# A nanobody against the basic face of V.NaeI

A surface crowded with arginine and lysine poses an awkward chemical problem. The side chains are long, flexible and well solvated, and anything that covers them has to make up for the water it displaces. The site here, on the type II nicking enzyme V.NaeI (Vsr) from Lentzea aerocolonigenes, is such a surface, formed by a basic helical stretch and the strands and loops beside it. The binder is a nanobody. All the structures are computational predictions, and each effect is calculated from the modelled interface rather than measured.

Target sequence: MSDKSSRAAARARAHASGTYPAPLNAGRSRNMQANRRSGTKPEAALRSALFKLGYRYRKDFLLRLGDGVKVKPDIVFTARKVAVFIDGCFWHVCPDHGRQPTTNEWYWSPKLRRNVERDRTVNQSLTNAGWRVLRVWEHEELQDAVAAVVDTLHHLEHGFDTSAED

Starting nanobody: DVQLVESGGGLVQAGGSLRLSCAASGFTFSDSLMYWGRQAPGKGREWVSDISYSGGSTEYASSVKGRFTISRDNAKNTLYLQMNNLKPEDTALYYCVKDTYFWSSGEIDVWGQGTQVTVSS

Backbone model:
Amino acid sequence: MSDKSSRAAARARAHASGTYPAPLNAGRSRNMQANRRSGTKPEAALRSALFKLGYRYRKDFLLRLGDGVKVKPDIVFTARKVAVFIDGCFWHVCPDHGRQPTTNEWYWSPKLRRNVERDRTVNQSLTNAGWRVLRVWEHEELQDAVAAVVDTLHHLEHGFDTSAED
Amino acid sequence: DVQLVESGGGLVQAGGSLRLSCAASGFTFSDSLMYWGRQAPGKGREWVSDISYSGGSTEYASSVKGRFTISRDNAKNTLYLQMNNLKPEDTALYYCVKDTYFWSSGEIDVWGQGTQVTVSS
Repeated sequence: MSDKSSRAAARARAHASGTYPAPLNAGRSRNMQANRRSGTKPEAALRSALFKLGYRYRKDFLLRLGDGVKVKPDIVFTARKVAVFIDGCFWHVCPDHGRQPTTNEWYWSPKLRRNVERDRTVNQSLTNAGWRVLRVWEHEELQDAVAAVVDTLHHLEHGFDTSAED
Repeated sequence: DVQLVESGGGLVQAGGSLRLSCAASGFTFSDSLMYWGRQAPGKGREWVSDISYSGGSTEYASSVKGRFTISRDNAKNTLYLQMNNLKPEDTALYYCVKDTYFWSSGEIDVWGQGTQVTVSS
């Protein structure tokens, strides 16, 4: 029963729930530099893979939520109300690569706290507005991230008989 | 371009008060978390306080909690720091900072030039 798709979805759900504490360590600037320069950016790769599979979505689409929260998910499926975020390991304090900063702690410690708190607020506001939130780490394998998105969309399309009411 | 201009610093005796202001332009102020940082002479920089985009959530360094109050006026694009019961150790160059929440972009925080606060004993 342990396949890559299942593990990717489990990790995304754990992050979305906000169950881990504020980070004690942060990754290095390597991730930030990679994000700037190459077609290996996780969001660009995921977007391309989904597009090639025939999915259509909005990127950088600003959502204005009723509680005053504004958010720009990396991928938005507006009709299905699915919002996908690709989280940088350093910035969002990945369980595997998050680290307490040893340099410039005066800046990074409160910064990472604010990012984690904002992630939780964003997740809650989206959920309250009827959105399914999927967060994936930038370090995840592309096929695992694709599978997580597809599984999320597939569950919505299938609907469960037990969800019937009126 | 993002511009952050601090004002309101000066010389004050211990126990006194000052109100710092930061005029912001070049971005949508109400969409940004903001914070104050400071750097005392001969020391490293220190985070002082931050405030959410709406003003509804604030946090303070333990050294200033109860004495400093951060606030913002989104209609005037202005960030404030009310500093009461000032101590000599509060002497520093105070910076207004625009926080960047990463949605997977590489944007970085933007710092103002700073305003000097000097607290005499």

Residues are numbered sequentially along each chain, without an antibody numbering scheme. Each mutant is made from the best design so far, the baseline, and compared with it.

At the start, the binder's D50, D99 and D109 pair with a helical patch made of target K111, R113 and R114. On one side, binder D31 and Y53 meet the rim of the site, around target G68 to K70. On the other, the nanobody framework rests against target W106 and P110.

## The K70 rim and the helical patch

The first mutant combines D31K and Y35Q in CDR1, and it is predicted to bind worse. In the baseline, D31 forms a salt bridge with target K70, while Y35 lies against target R114. Lysine at 31 would put like charges together, and glutamine at 35 removes an aromatic face from the arginine. Either could hurt, but the mutant has no reliable pose in which to check. The starting design remains the baseline.

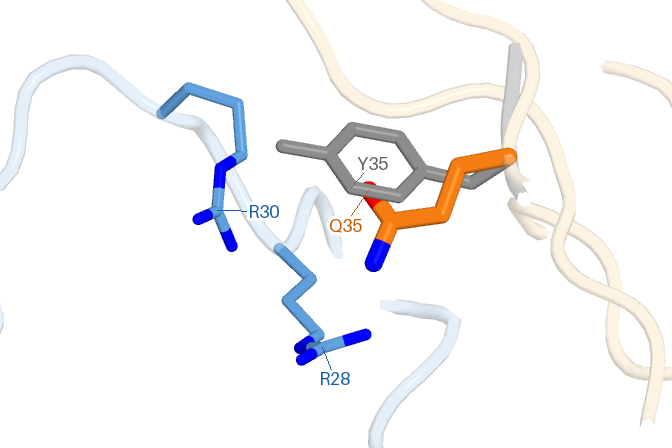
Y35Q near target R28 and R30, with the old binder laid onto the new pose, the old side chain in gray, the new one in orange and target residues in blue. These views use one predicted model apiece and draw its polar contacts as dashes; some don't hold up in repeat predictions, and the text doesn't count them.

Changing CDR2 with D50W and Y53L also gives worse predicted binding. D50 normally bridges to target R113 and R114, and Y53 covers target G68 and V69 while hydrogen bonding to their backbone. Tryptophan offers no negative charge and leucine no hydroxyl, so both sets of polar contacts are probably lost, although the model cannot place this mutant with confidence.

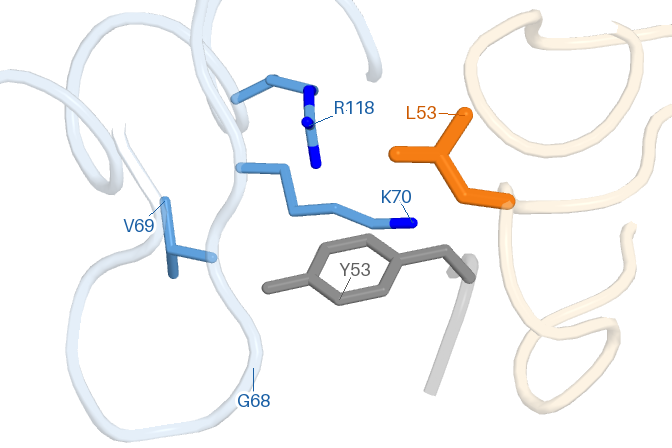
Y53L beside target G68, V69, K70 and R118.

With D31M and the CDR3 mutation W103G, the nanobody is again predicted to bind worse. Methionine cannot keep the salt bridge to target K70. W103 only grazes target D74 and I86, so there is little contact to lose there, though glycine may loosen the loop. The pose is uncertain, and the two effects cannot be separated.

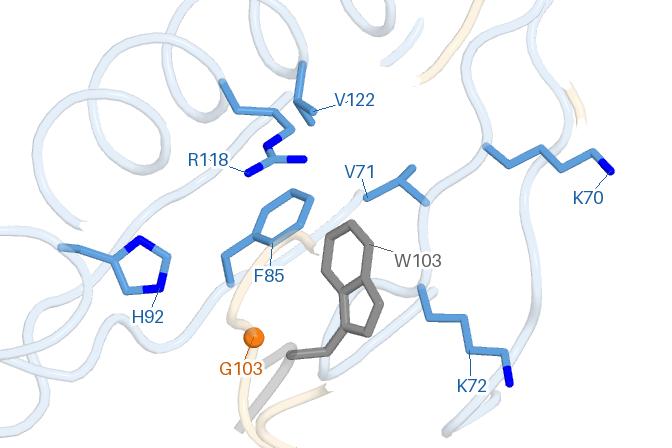
W103G with target K70, V71, K72, H92 and R118 among the surrounding residues.

At the same positions, D31E with W103D is predicted to bind better. E31 keeps both the packing and the salt bridge with target K70, while D103 makes no persistent target contact. The pose shifts: binder Y53 gains a hydrogen bond to target R118 but leaves G68, binder E107 pairs with target R7, and binder E59 no longer sits near the like charge of target E117.

The mutated residues' own contacts do not explain the gain. It may come from the shift, or from extra negative charge near a basic surface. Both mutations enter the baseline.

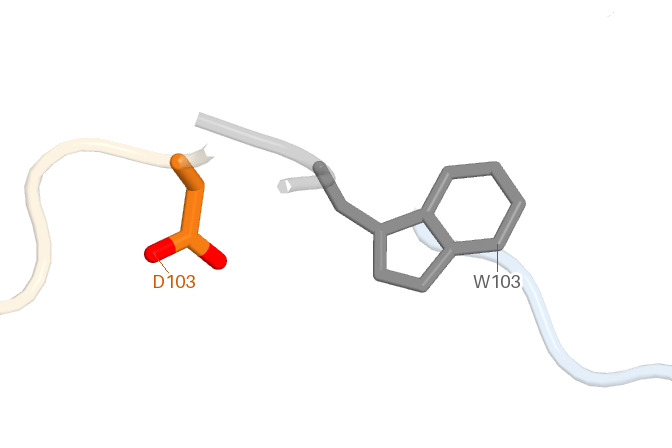
W103D, with the old binder laid onto the new pose and no target residue close enough to draw.

## CDR3 and the acids facing K111, R113 and R114

Pairing D50N with the reversion D103W makes predicted binding far worse. Asparagine has nearly the shape of aspartate, but it lacks the charge for salt bridges to target R113 and R114. That suggests charge matters at 50. However, the tryptophan returns at the same time and no dependable pose emerges, so D50N cannot take all the blame.

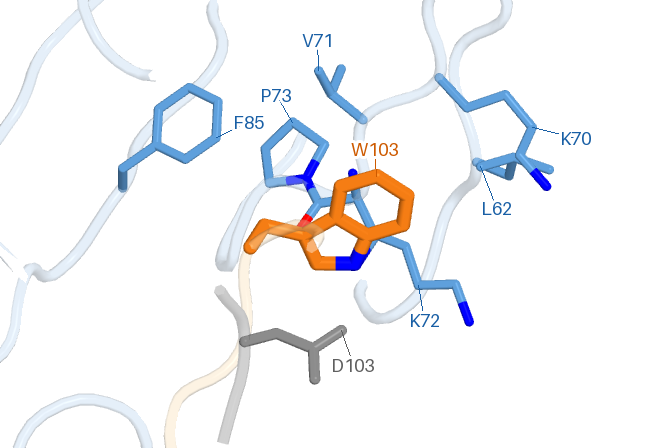
D103W in the D50N mutant, with the old binder laid onto the new pose, near target L62, K70 to P73 and F85.

D99S, again with D103W, is likewise predicted to bind far worse. In the baseline, D99 in CDR3 pairs with target K111 and R114 and also packs against the arginine. A short, neutral serine would be a poor partner for those charges. This is an inference from the old contacts, since the new complex is not reliably modelled.

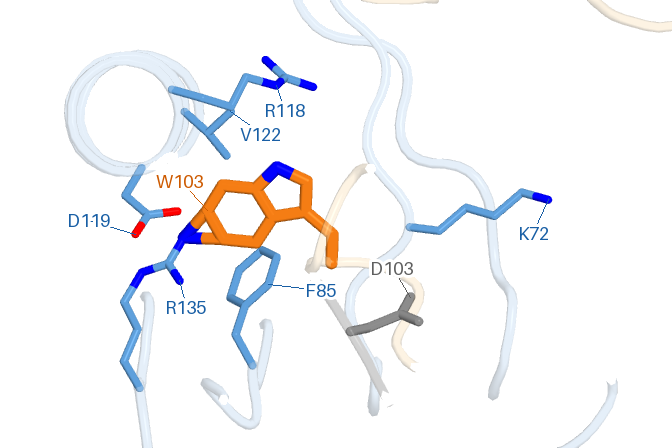
D103W in the D99S mutant, with the old binder laid onto the new pose, near target K72, F85, R118, D119, V122 and R135.

When D103W accompanies D109V, the prediction is once more for far worse binding. Binder D109 ordinarily hydrogen bonds to target Y107 and forms a salt bridge with K111. A valine side chain can do neither, and the binder's placement becomes uncertain. Because these three mutants share D103W, none isolates the cost of losing its other aspartate. The baseline keeps D50, D99, D103 and D109.

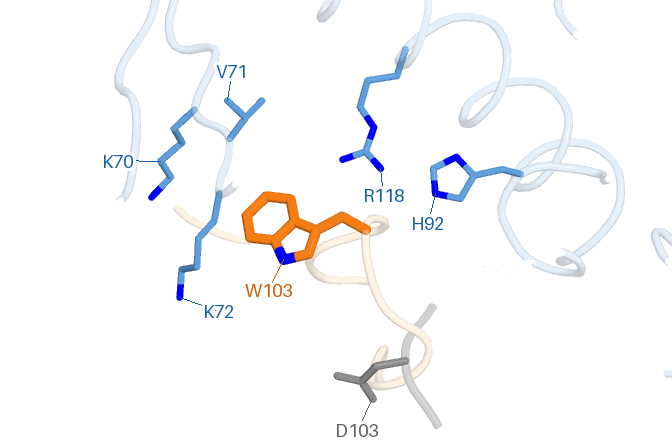
D103W in the D109V mutant, with the old binder laid onto the new pose, near target K70, V71, K72, H92 and R118.

## Around target R114

The single CDR1 mutation L33Y is predicted to bind far better. Leucine touches only target R114, whereas tyrosine extends along the helix to lie against R114, E117 and R118, with a hydrogen bond to E117. An aromatic ring suits the flat guanidinium groups and aliphatic stems of arginines, and its hydroxyl tolerates polar surroundings, which probably explains much of the gain.

Elsewhere, binder Y53 returns to target G68 and gives up its hydrogen bond to R118. Binder T100 and Y101 gain hydrogen bonds to target K111 and the D119 backbone, respectively, and the salt bridge to target R7 disappears. Y33 is carried forward.

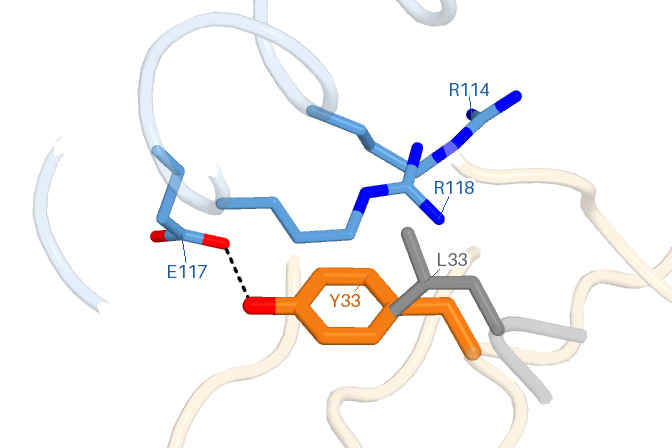
L33Y alongside target R114, E117 and R118.

On this new baseline, D50Y alone gives far worse predicted binding. It removes the carboxylate shared by target R113 and R114, and the model finds no convincing pose. Tyrosine is evidently not welcome everywhere around R114. Bulk may contribute, but lost charge is what the tyrosine, tryptophan and asparagine variants at 50 have in common. D50 stays.

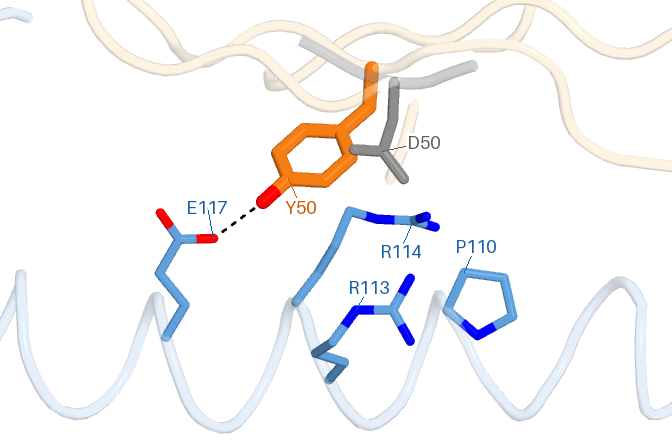
D50Y with target P110, R113, R114 and E117.

## The rim and the W91–H92 loop

E31Y together with F102N is predicted to bind worse, though with some doubt. By now, binder E31 forms salt bridges with both R64 and K70 of the target. Tyrosine packs against R64, G68 and K70 but cannot pair with their charges. In CDR3, F102 rests on target W91, whereas asparagine here only brushes K72. New contacts elsewhere, including binder W47 against target W106, apparently do not compensate, and neither mutation is kept.

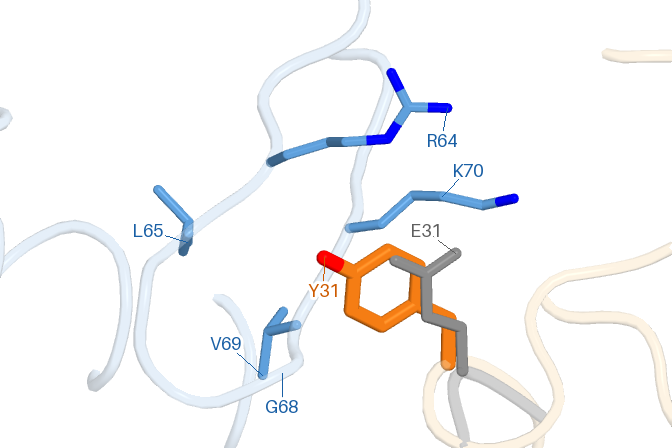
E31Y among target R64, L65, G68, V69 and K70.

Combining S32Y with F102H yields a mutant predicted to bind better. S32 has no lasting contact, while Y32 packs against target K70 and hydrogen bonds to it, as E31 loses its salt bridge to that lysine. H102 preserves the packing on target W91 and adds a hydrogen bond to it, along with a backbone hydrogen bond to target H92.

Neighbouring CDR3 residues also engage, with Y101 and D103 touching target V71 and D103 bonding to the backbone of target K72. Both mutations supply a ring that can hydrogen bond, and either could account for the improvement. They join the baseline together.

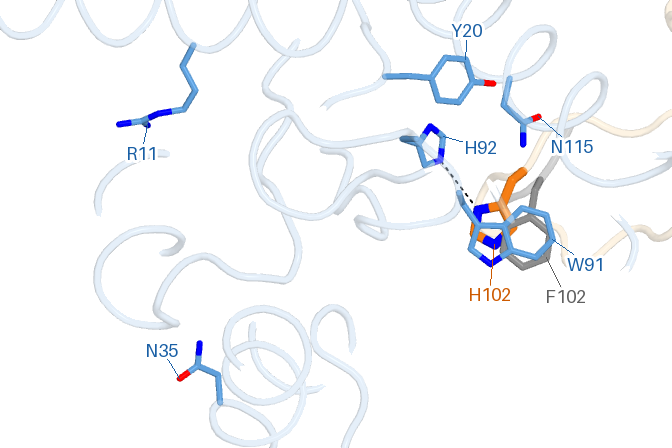
F102H with target W91, H92 and N115, as well as R11, Y20 and N35.

H102N on its own makes predicted binding slightly worse. In this background, asparagine stays against target W91 and H92, hydrogen bonds to H92 and makes a backbone hydrogen bond to N115. The hydrogen bond to W91 goes, as does the packing of binder Y101 on target V71 and H92, while binder E31 regains its salt bridge to target K70. A small polar residue thus seems able to do much of histidine's job, although its failure to reach W91 in the E31Y mutant suggests that this depends on context. H102 is retained.

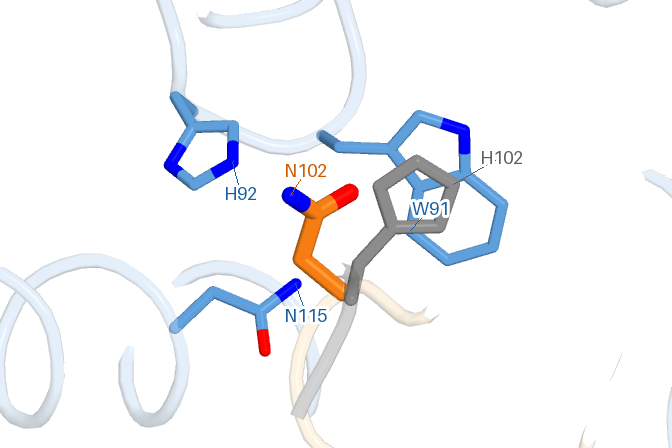
H102N near target W91, H92 and N115, with the old binder laid onto the new pose.

The H102L mutant is predicted to bind worse than the baseline. Leucine loses the contacts with target W91 and H92 and only skims V71 and K72. Binder Y32 also stops packing on target K70, although the E31 salt bridge returns. With neither a flat ring nor a polar group, leucine appears to have little to offer this loop, and the baseline is unchanged.

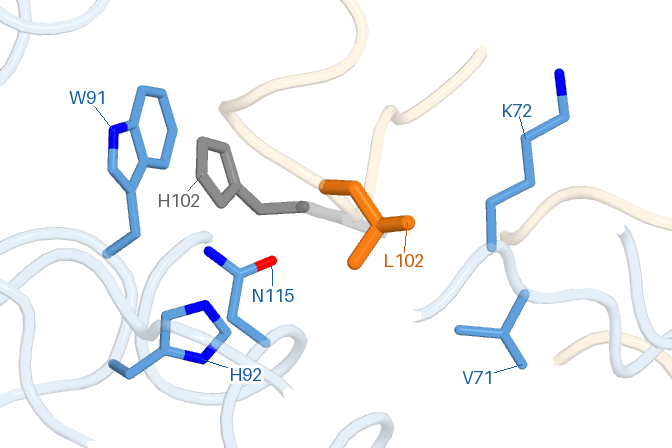
H102L with target V71, K72, W91, H92 and N115.

## The CDR3 residues around target K111

Introducing D99W and D109I together leads to far worse predicted binding. In the baseline, D99 pairs with target K111, R114 and R118, and D109 holds target Y107 and K111. The mutant adopts a different pose, with W99 against target A22, G54 and Y55 and bonded to the Y20 backbone, and I109 against target T19. The move suggests that these acids help hold the nanobody on the basic helix, though their separate shares are unknown. Neither mutation is carried forward.

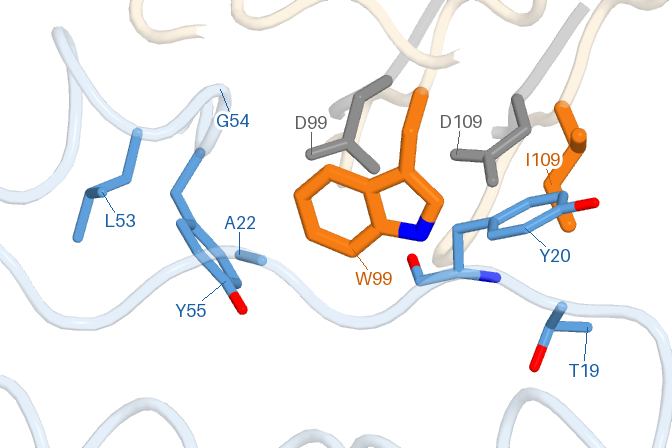
D99W and D109I near target T19, Y20, A22, L53, G54 and Y55, with the old binder laid onto the new pose.

## The whole interface

The best design in the series carries D31E, S32Y, L33Y, F102H and W103D. It is predicted to bind far better than the start, and its interface is modelled with confidence.

Final nanobody: DVQLVESGGGLVQAGGSLRLSCAASGFTFSEYYMYWGRQAPGKGREWVSDISYSGGSTEYASSVKGRFTISRDNAKNTLYLQMNNLKPEDTALYYCVKDTYHDSSGEIDVWGQGTQVTVSS

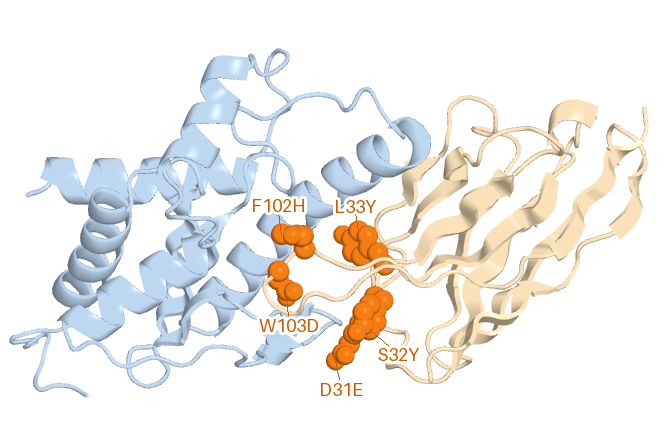
The final complex, with the target in pale blue, the binder in pale orange and side chains that differ from the start as orange spheres.

The predictions favor a binder that meets the basic helix with carboxylates: D50 for target R113 and R114, D99 for K111, R114 and R118, and D109 for K111 and Y107. Around these they favor aromatic packing. Tyrosine at 33 is the clearest single gain, and it still covers target R114 and R118 in the final model, although its hydrogen bond to E117 does not persist. Binder Y35, Y53 and Y101 extend this aromatic surface, while framework R45, W47 and W111 cover target W106 and P110.

At the rim, the favored combination is an acid at 31 facing target R64 and a tyrosine at 32 on target K70, which also pairs with binder E107. Position 102 does best with histidine against target W91 and H92, with asparagine close behind, and D103 and S104 follow the backbone of target K72.

The changes to avoid are neutral or bulky replacements for the central aspartates, leucine at 102 and probably loss of the acid at 31. Of these, only the substitutions at 50 and 102 are tested alone, so the advice for 31, 99 and 109 rests on paired mutations and their modelled contacts.